User: How can a nanobody grip a site where nonpolar side chains sit among acidic ones, along a helix and a neighbouring strand? The target is a bacterial MIP18 family-like domain-containing protein.

Target: MLSESEVYDALRGVEDPEAGMSIVDLGLVYGVDVTPTRIHVRMTMTSPACPVAPYIVEESVAAIRTAAPGVPDVDVELVWDPPWTPERMSAAARERFGWGGESV

Starting nanobody: AVQLQASGGGFVQPGGSLRLSCAASGFTYSILTTGWFRQAPGKEREFVSAIYVALGSSYYADSVKGRFTISRDNSKNTVYLQMNSLRAEDTATYYCAAKSSISTGVTLSETYNYWGQGTQVTVSS

Predicted complex (target, then binder):
Amino acid sequence: MLSESEVYDALRGVEDPEAGMSIVDLGLVYGVDVTPTRIHVRMTMTSPACPVAPYIVEESVAAIRTAAPGVPDVDVELVWDPPWTPERMSAAARERFGWGGESV
Amino acid sequence: AVQLQASGGGFVQPGGSLRLSCAASGFTYSILTTGWFRQAPGKEREFVSAIYVALGSSYYADSVKGRFTISRDNSKNTVYLQMNSLRAEDTATYYCAAKSSISTGVTLSETYNYWGQGTQVTVSS
Repeated sequence: MLSESEVYDALRGVEDPEAGMSIVDLGLVYGVDVTPTRIHVRMTMTSPACPVAPYIVEESVAAIRTAAPGVPDVDVELVWDPPWTPERMSAAARERFGWGGESV
Repeated sequence: AVQLQASGGGFVQPGGSLRLSCAASGFTYSILTTGWFRQAPGKEREFVSAIYVALGSSYYADSVKGRFTISRDNSKNTVYLQMNSLRAEDTATYYCAAKSSISTGVTLSETYNYWGQGTQVTVSS
């Protein structure tokens, strides 16, 4: 059974193709709930009209299934509350986009 | 909110074809999975087919594989179910459903957030 930390590690391999960086570093993963039979991920996008959202969600399911092939129920849910803000990004991600810990 | 409108049902002879449509309106970019379920009188609602929006991955119940094809037209927010080689046992009310997640439980009707009204398909000579 994977830990929540190991699920986050699997999700780090999933990138937003427009940003070219991990969805974890972008702060798109709001939460992970792990039980022996279920992994539930809540994630968001930088905007509601993100055209790549379905692709990212599908890749997230695939990454988790690869890391945890024995878990029968993998569910990656797209959520919009709270709205994403740049403050959710890792320091490395903010440096790359020039957000620097201050709003632009 | 999302609203779904199912249409395209009708009466057809065995071996015939019908195409069902599921048109979505409202907050449609939250839809990640659209599926079809059916219910015959006196029977439990059963999974027919589903499609994931991004890669177009599709799933079929064993009873319809090779005869039914699910597809989508994103420009119209519409999912189609092409039903060929219809049999009497395909007679049912067909419901389209949608959800804001992608899960390995795609066949489980209780995981779908939004439901359309049914469209009747009747296959009889």

Expert: It has to cover nonpolar surface while leaving polar groups with either water or a partner. All structures and outcomes here are computed predictions, not assay results. Numbering is sequential along each chain, without an antibody scheme. Each step is compared with the template, the best design so far.

User: What does I102V in CDR3 do?

Expert: It ranks about the same, so the template stays. Valine is a carbon shorter, but like isoleucine it rests against target Val57, Glu58 and Val61 and pairs its backbone with Val76.

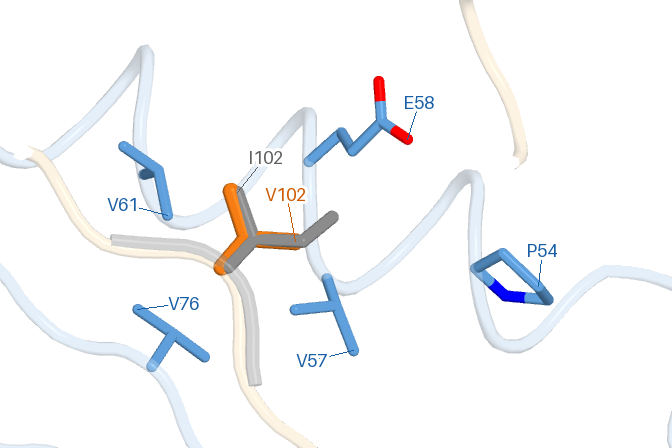
I102V, with the old side chain gray, the new one orange, and target Pro54, Val57, Glu58, Val61 and Val76 blue. Each close-up shows one of several predicted models, with close polar atoms joined by dashes; the description keeps to bonds found in a majority of the models.

User: And I102N?

Expert: It ranks far worse, and the model cannot place the binder reliably. A polar amide probably suits the space beside target Val57 and Val61 poorly.

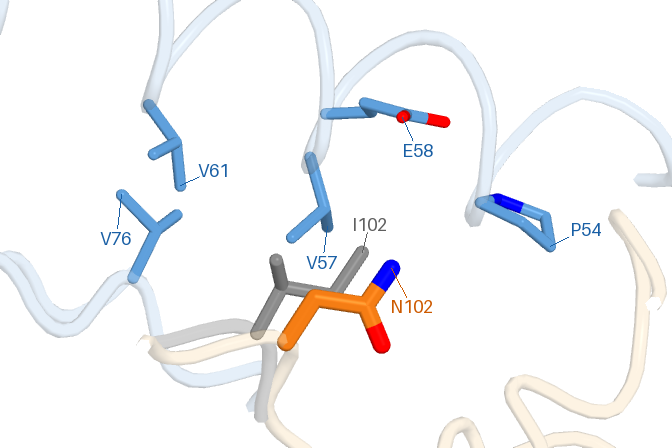
I102N beside target Val57, Glu58, Val61 and Val76.

User: What about L55S in CDR2?

Expert: This change is expected to help and enters the template. Binder Leu55 leans on target Glu58 and bonds to it through the backbone. Serine keeps that hydrogen bond and adds one from its hydroxyl, plausibly a better partner for a carboxylate. Binder Phe27 also gains contact with target Pro48, and binder Ala54 a backbone bond to target Tyr55.

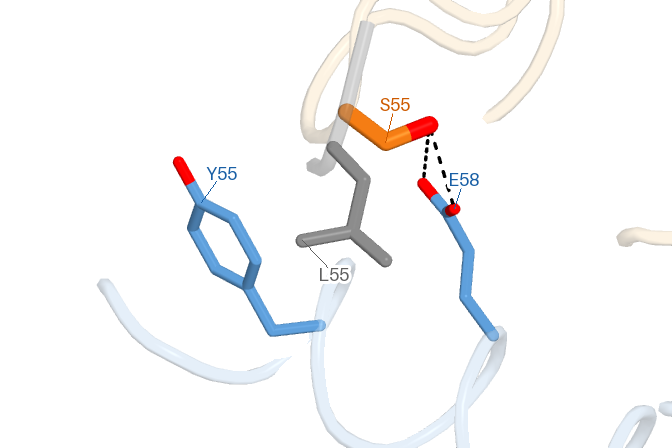
L55S with target Tyr55 and Glu58.

User: How does S55W compare?

Expert: It comes out far behind in the prediction. Tryptophan touches target Glu58 without serine's hydrogen bonds, and binder Phe27, Tyr29 and Tyr52 lose target Pro48, Ala49 and Glu58, respectively. The large ring seems to disturb both CDR1 and CDR2.

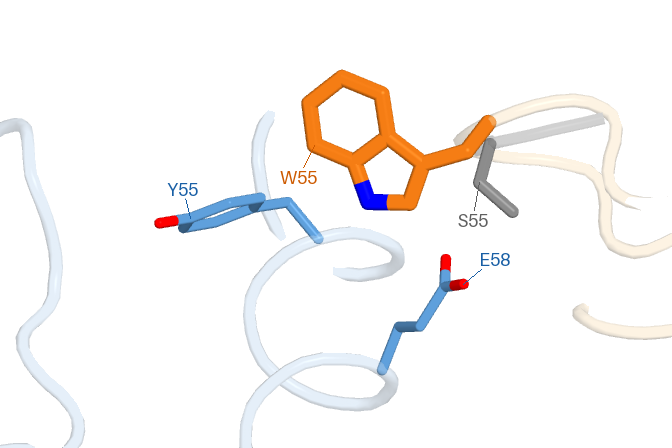
S55W with target Tyr55 and Glu58.

User: What happens with G105R in CDR3?

Expert: It ranks better and is carried forward. Glycine has no lasting contact, whereas arginine lies against target Asp73 and forms a salt bridge with it, which may explain the gain.

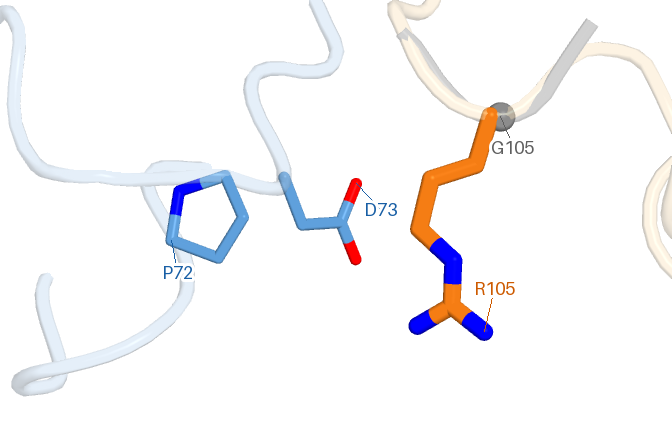
G105R near target Pro72 and Asp73.

User: And I102V on this template?

Expert: Now it comes out ahead in the prediction and is kept. Its own contacts are unchanged, but binder Val53 gains target Pro54, and binder Ala54 gains contact and a backbone hydrogen bond with target Glu58. Perhaps the smaller side chain lets the altered CDR2 settle closer.

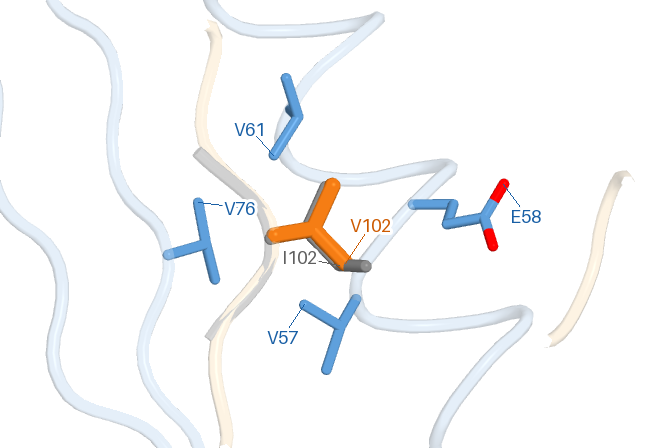
I102V among target Val57, Glu58, Val61 and Val76.

User: What does N113K in CDR3 do?

Expert: The ranking holds level, and the change is not kept. Asparagine has no stable target partner and lysine only grazes target Glu77, apparently too loosely for their opposite charges to matter.

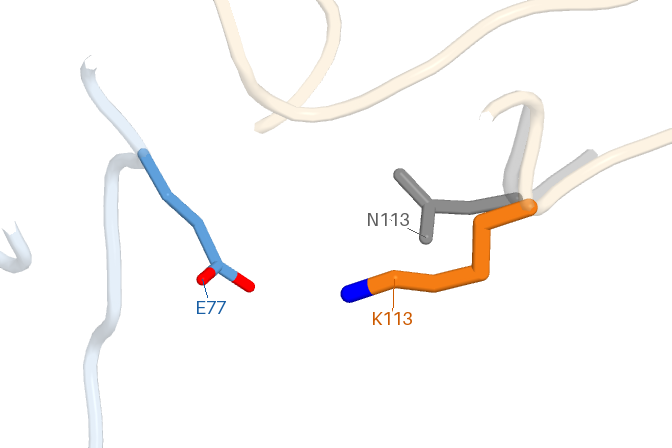
N113K near target Glu77.

User: How about A54L in CDR2?

Expert: It is expected to hurt. Leucine retains alanine's contacts with target Pro54 and Tyr55 and the backbone bond to Glu58, but no longer nestles against that glutamate. The extra bulk may fit poorly so near the helix.

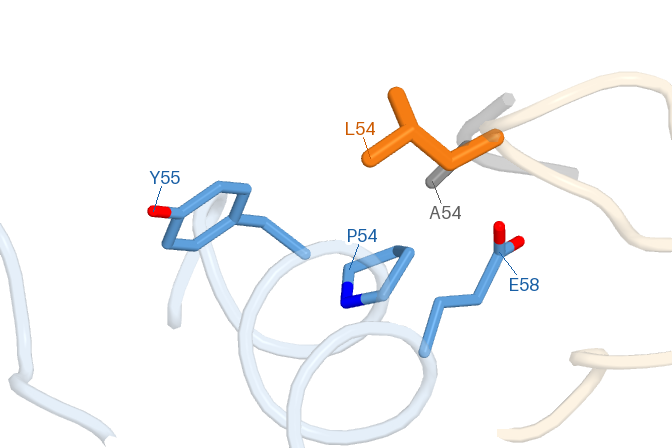
A54L beside target Pro54, Tyr55 and Glu58.

User: What about F27M+T104A, in CDR1 and CDR3?

Expert: That design is far less likely to bind, by the model. Methionine loses the phenyl ring's contacts with target Pro48 and Trp80. Binder Thr104 meets target Arg65 and hydrogen-bonds to the backbone of Pro72 and Val74, while alanine, lacking a hydroxyl, merely brushes that area. Binder Arg105 also approaches the like-charged target Arg38. Either change could be responsible.

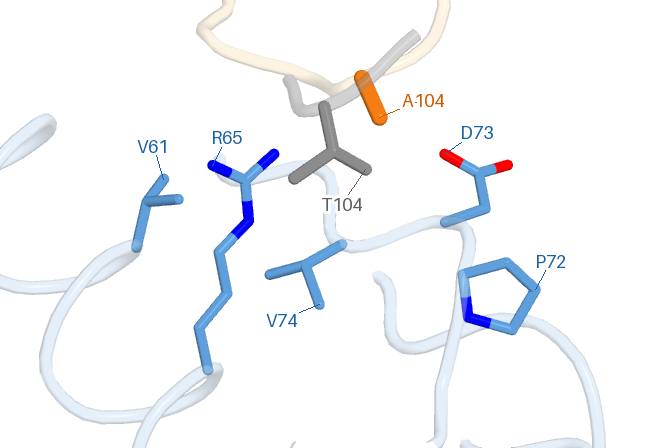
T104A with target Val61, Arg65, Pro72, Asp73 and Val74.

User: And S103Y in CDR3?

Expert: It ranks far worse. Serine sits against target Asp75, but tyrosine finds no steady partner. The binder shifts, its Phe27 leaving target Pro48 and Trp80 and its Tyr29 leaving target Ala49. There is probably too little room for a ring beside the strand.

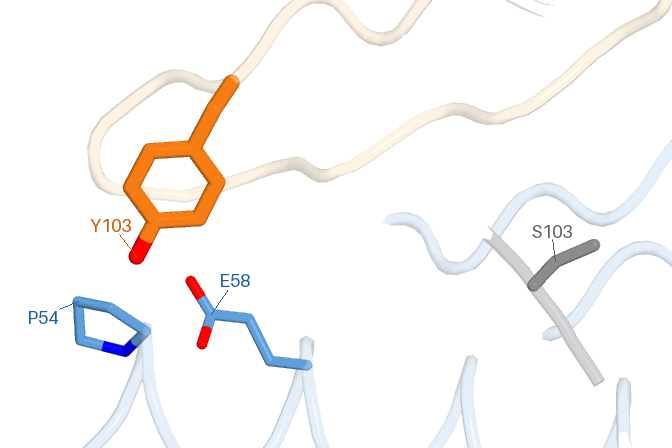
S103Y, with the old binder laid onto the new pose, near target Pro54 and Glu58.

User: How does A54G+V102I fare?

Expert: It comes out even in the prediction, so the template stands. Isoleucine makes the same contacts as valine. Glycine gives up alanine's contacts with target Pro54, Tyr55 and Glu58 for just a backbone bond to Tyr55, and binder Val53 loses target Pro54. The contacts do not explain why these losses cost nothing.

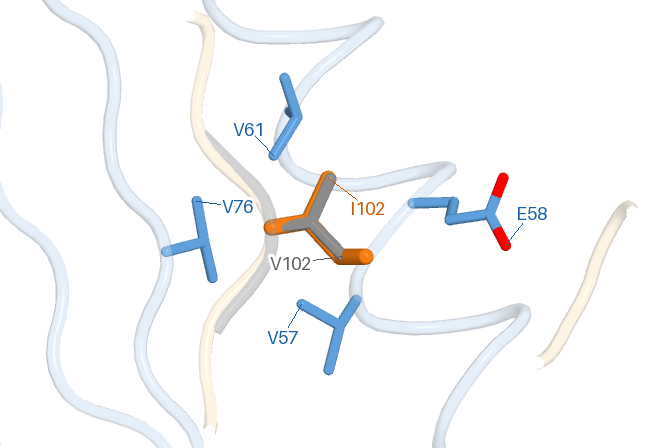
V102I among target Val57, Glu58, Val61 and Val76.

User: What does S100V in CDR3 do?

Expert: It is expected to hurt badly. Serine's backbone hydrogen bond with target Leu78 disappears, the binder moves, and CDR1 loses contacts with target Pro48, Ala49 and Trp80. Valine has the same backbone groups, so its branched side chain may be obstructing the approach.

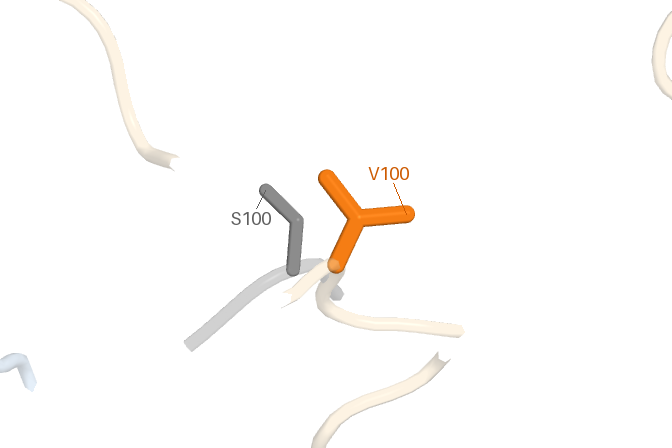
S100V, with the old binder laid onto the new pose and no target residue close enough to draw.

User: And V102K?

Expert: By the model, binding becomes far less likely, and no dependable arrangement emerges. Lysine would bring a charge to where valine meets target Val57 and Val61. Together with the asparagine result, this suggests the position needs a nonpolar side chain.

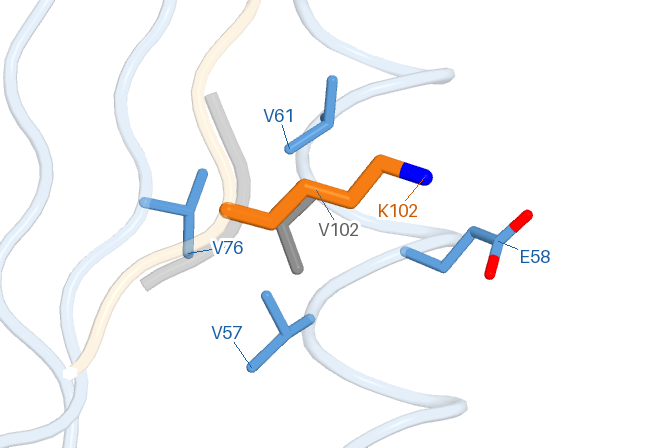
V102K with target Val57, Glu58, Val61 and Val76.

User: What about Y52I+S58T in CDR2?

Expert: The pair falls far behind in the prediction. Isoleucine touches target Glu58 as tyrosine does, and binder position 58 has no regular contact either way. However, binder Ala54 loses its contact with target Tyr55 and its backbone bond to Glu58. Both new side chains branch near the backbone and might reshape the loop, but their effects cannot be separated.

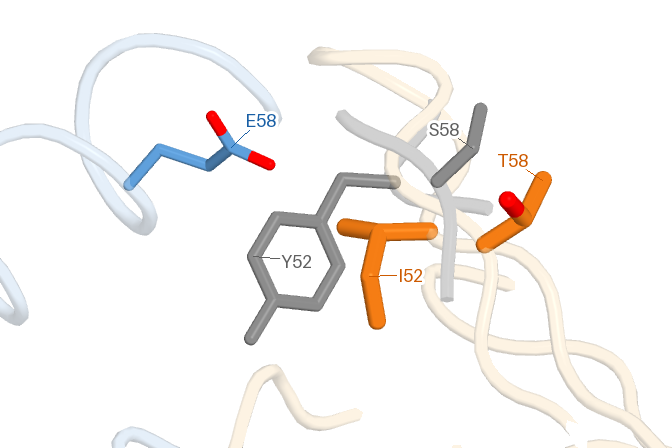
Y52I+S58T with target Glu58.

User: And Y52L+A54G?

Expert: This pair ranks better and joins the template. Leucine maintains tyrosine's contact with target Glu58. Glycine keeps the backbone bond to Glu58 while shedding alanine's packing against target Pro54, Tyr55 and Glu58. The contacts offer no clear reason for the gain, and neither change is tested alone.

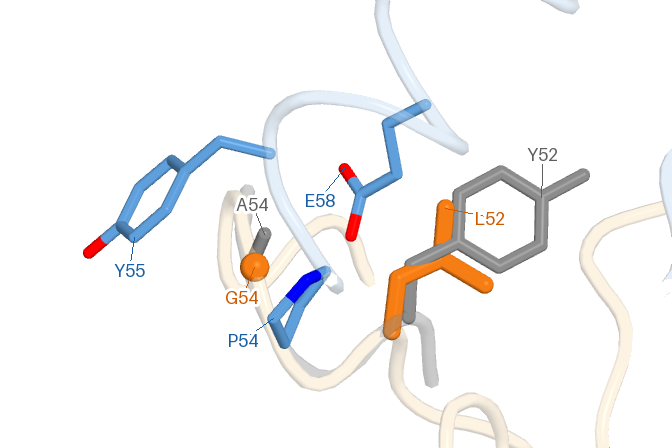
Y52L+A54G beside target Pro54, Tyr55 and Glu58.

User: What happens with R105N?

Expert: It is expected to make little difference, and arginine stays. Asparagine loses the contact with target Asp73. In this template arginine touches that residue without the earlier salt bridge, so there may be little to lose.

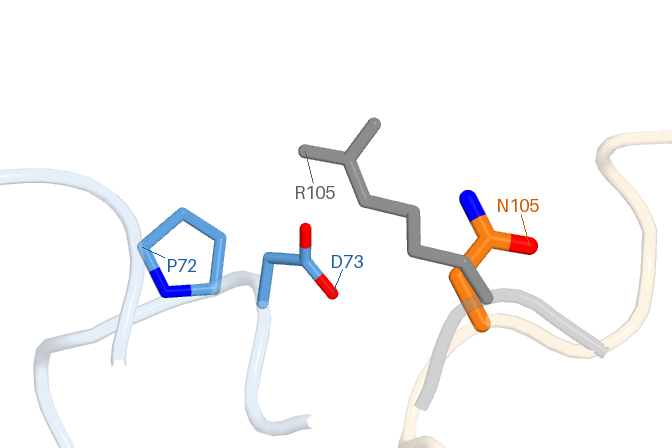
R105N near target Pro72 and Asp73.

User: How about R105Y?

Expert: It too ranks about the same and is not adopted. Tyrosine lies against target Pro72 as well as Asp73. A positive charge appears dispensable here in this template.

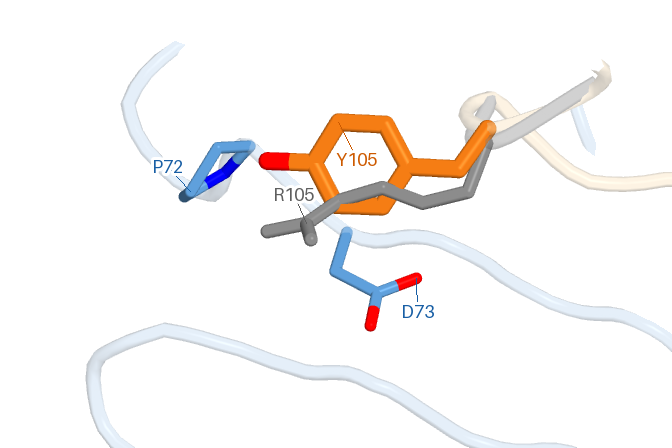
R105Y near target Pro72 and Asp73.

User: What does S103K do?

Expert: It ranks far worse, with no trustworthy placement of the binder. Serine's neighbour, target Asp75, could in principle attract lysine, but the long side chain probably cannot fit.

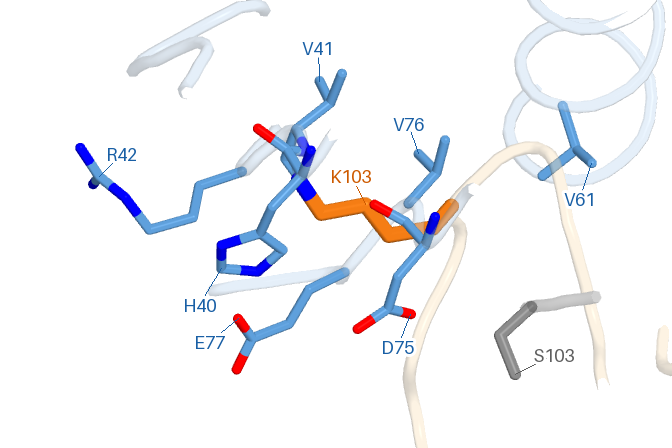
S103K, laid onto the earlier design's pose, near target His40, Arg42, Asp75 and Glu77.

User: And S103P?

Expert: It comes out far behind in the prediction. Proline still touches target Asp75, so that contact does not explain the drop. Its ring restricts the backbone and may strain the strand pairing on either side.

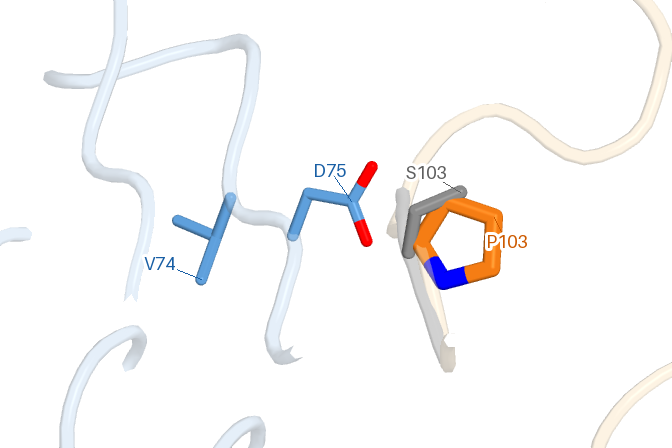
S103P beside target Val74 and Asp75.

User: Which design ranks best overall?

Expert: The template carrying Y52L+A54G+L55S+I102V+G105R, which ranks far better than the start and has a confidently predicted interface.

Its sequence: AVQLQASGGGFVQPGGSLRLSCAASGFTYSILTTGWFRQAPGKEREFVSAILVGSGSSYYADSVKGRFTISRDNSKNTVYLQMNSLRAEDTATYYCAAKSSVSTRVTLSETYNYWGQGTQVTVSS

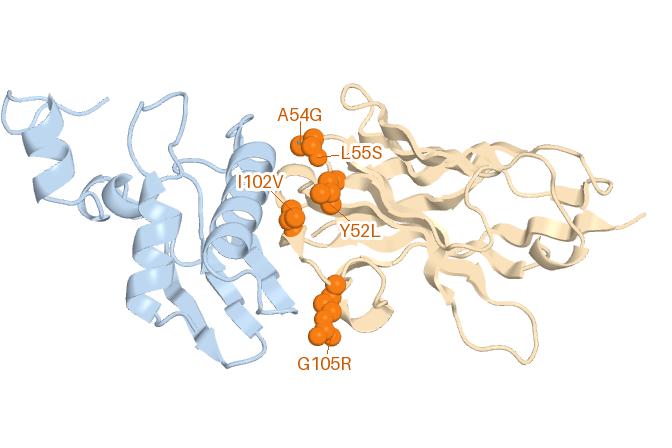
The whole final complex, with the target pale blue, the binder pale orange and side chains that differ from the start as orange spheres.

User: What does this target want from a binder?

Expert: The predictions favor a CDR3 that runs along the target strand, with binder Ser100, Val102 and Thr104 pairing backbones with target Leu78, Val76 and Val74, and binder Ser101 hydrogen-bonding to target Asp75. Binder position 102 does best with valine or isoleucine, and positions 100 and 103 with serine. Thr104 offers a hydroxyl to the target backbone, though no step isolates its contribution, while position 105 tolerates varied side chains.

In CDR2, they favor serine at 55 to bond with target Glu58 and a small residue at 54, with binder Leu52 and Gly54 preferred as a pair. In CDR1, modelled Phe27 and Tyr29 cover target Pro48, and binder Leu32 meets target Pro54, Val57 and Leu78.

They disfavor asparagine or lysine at binder position 102, valine at 100, large residues or proline at 103, bulk at 54 or 55, and the combinations F27M+T104A and Y52I+S58T.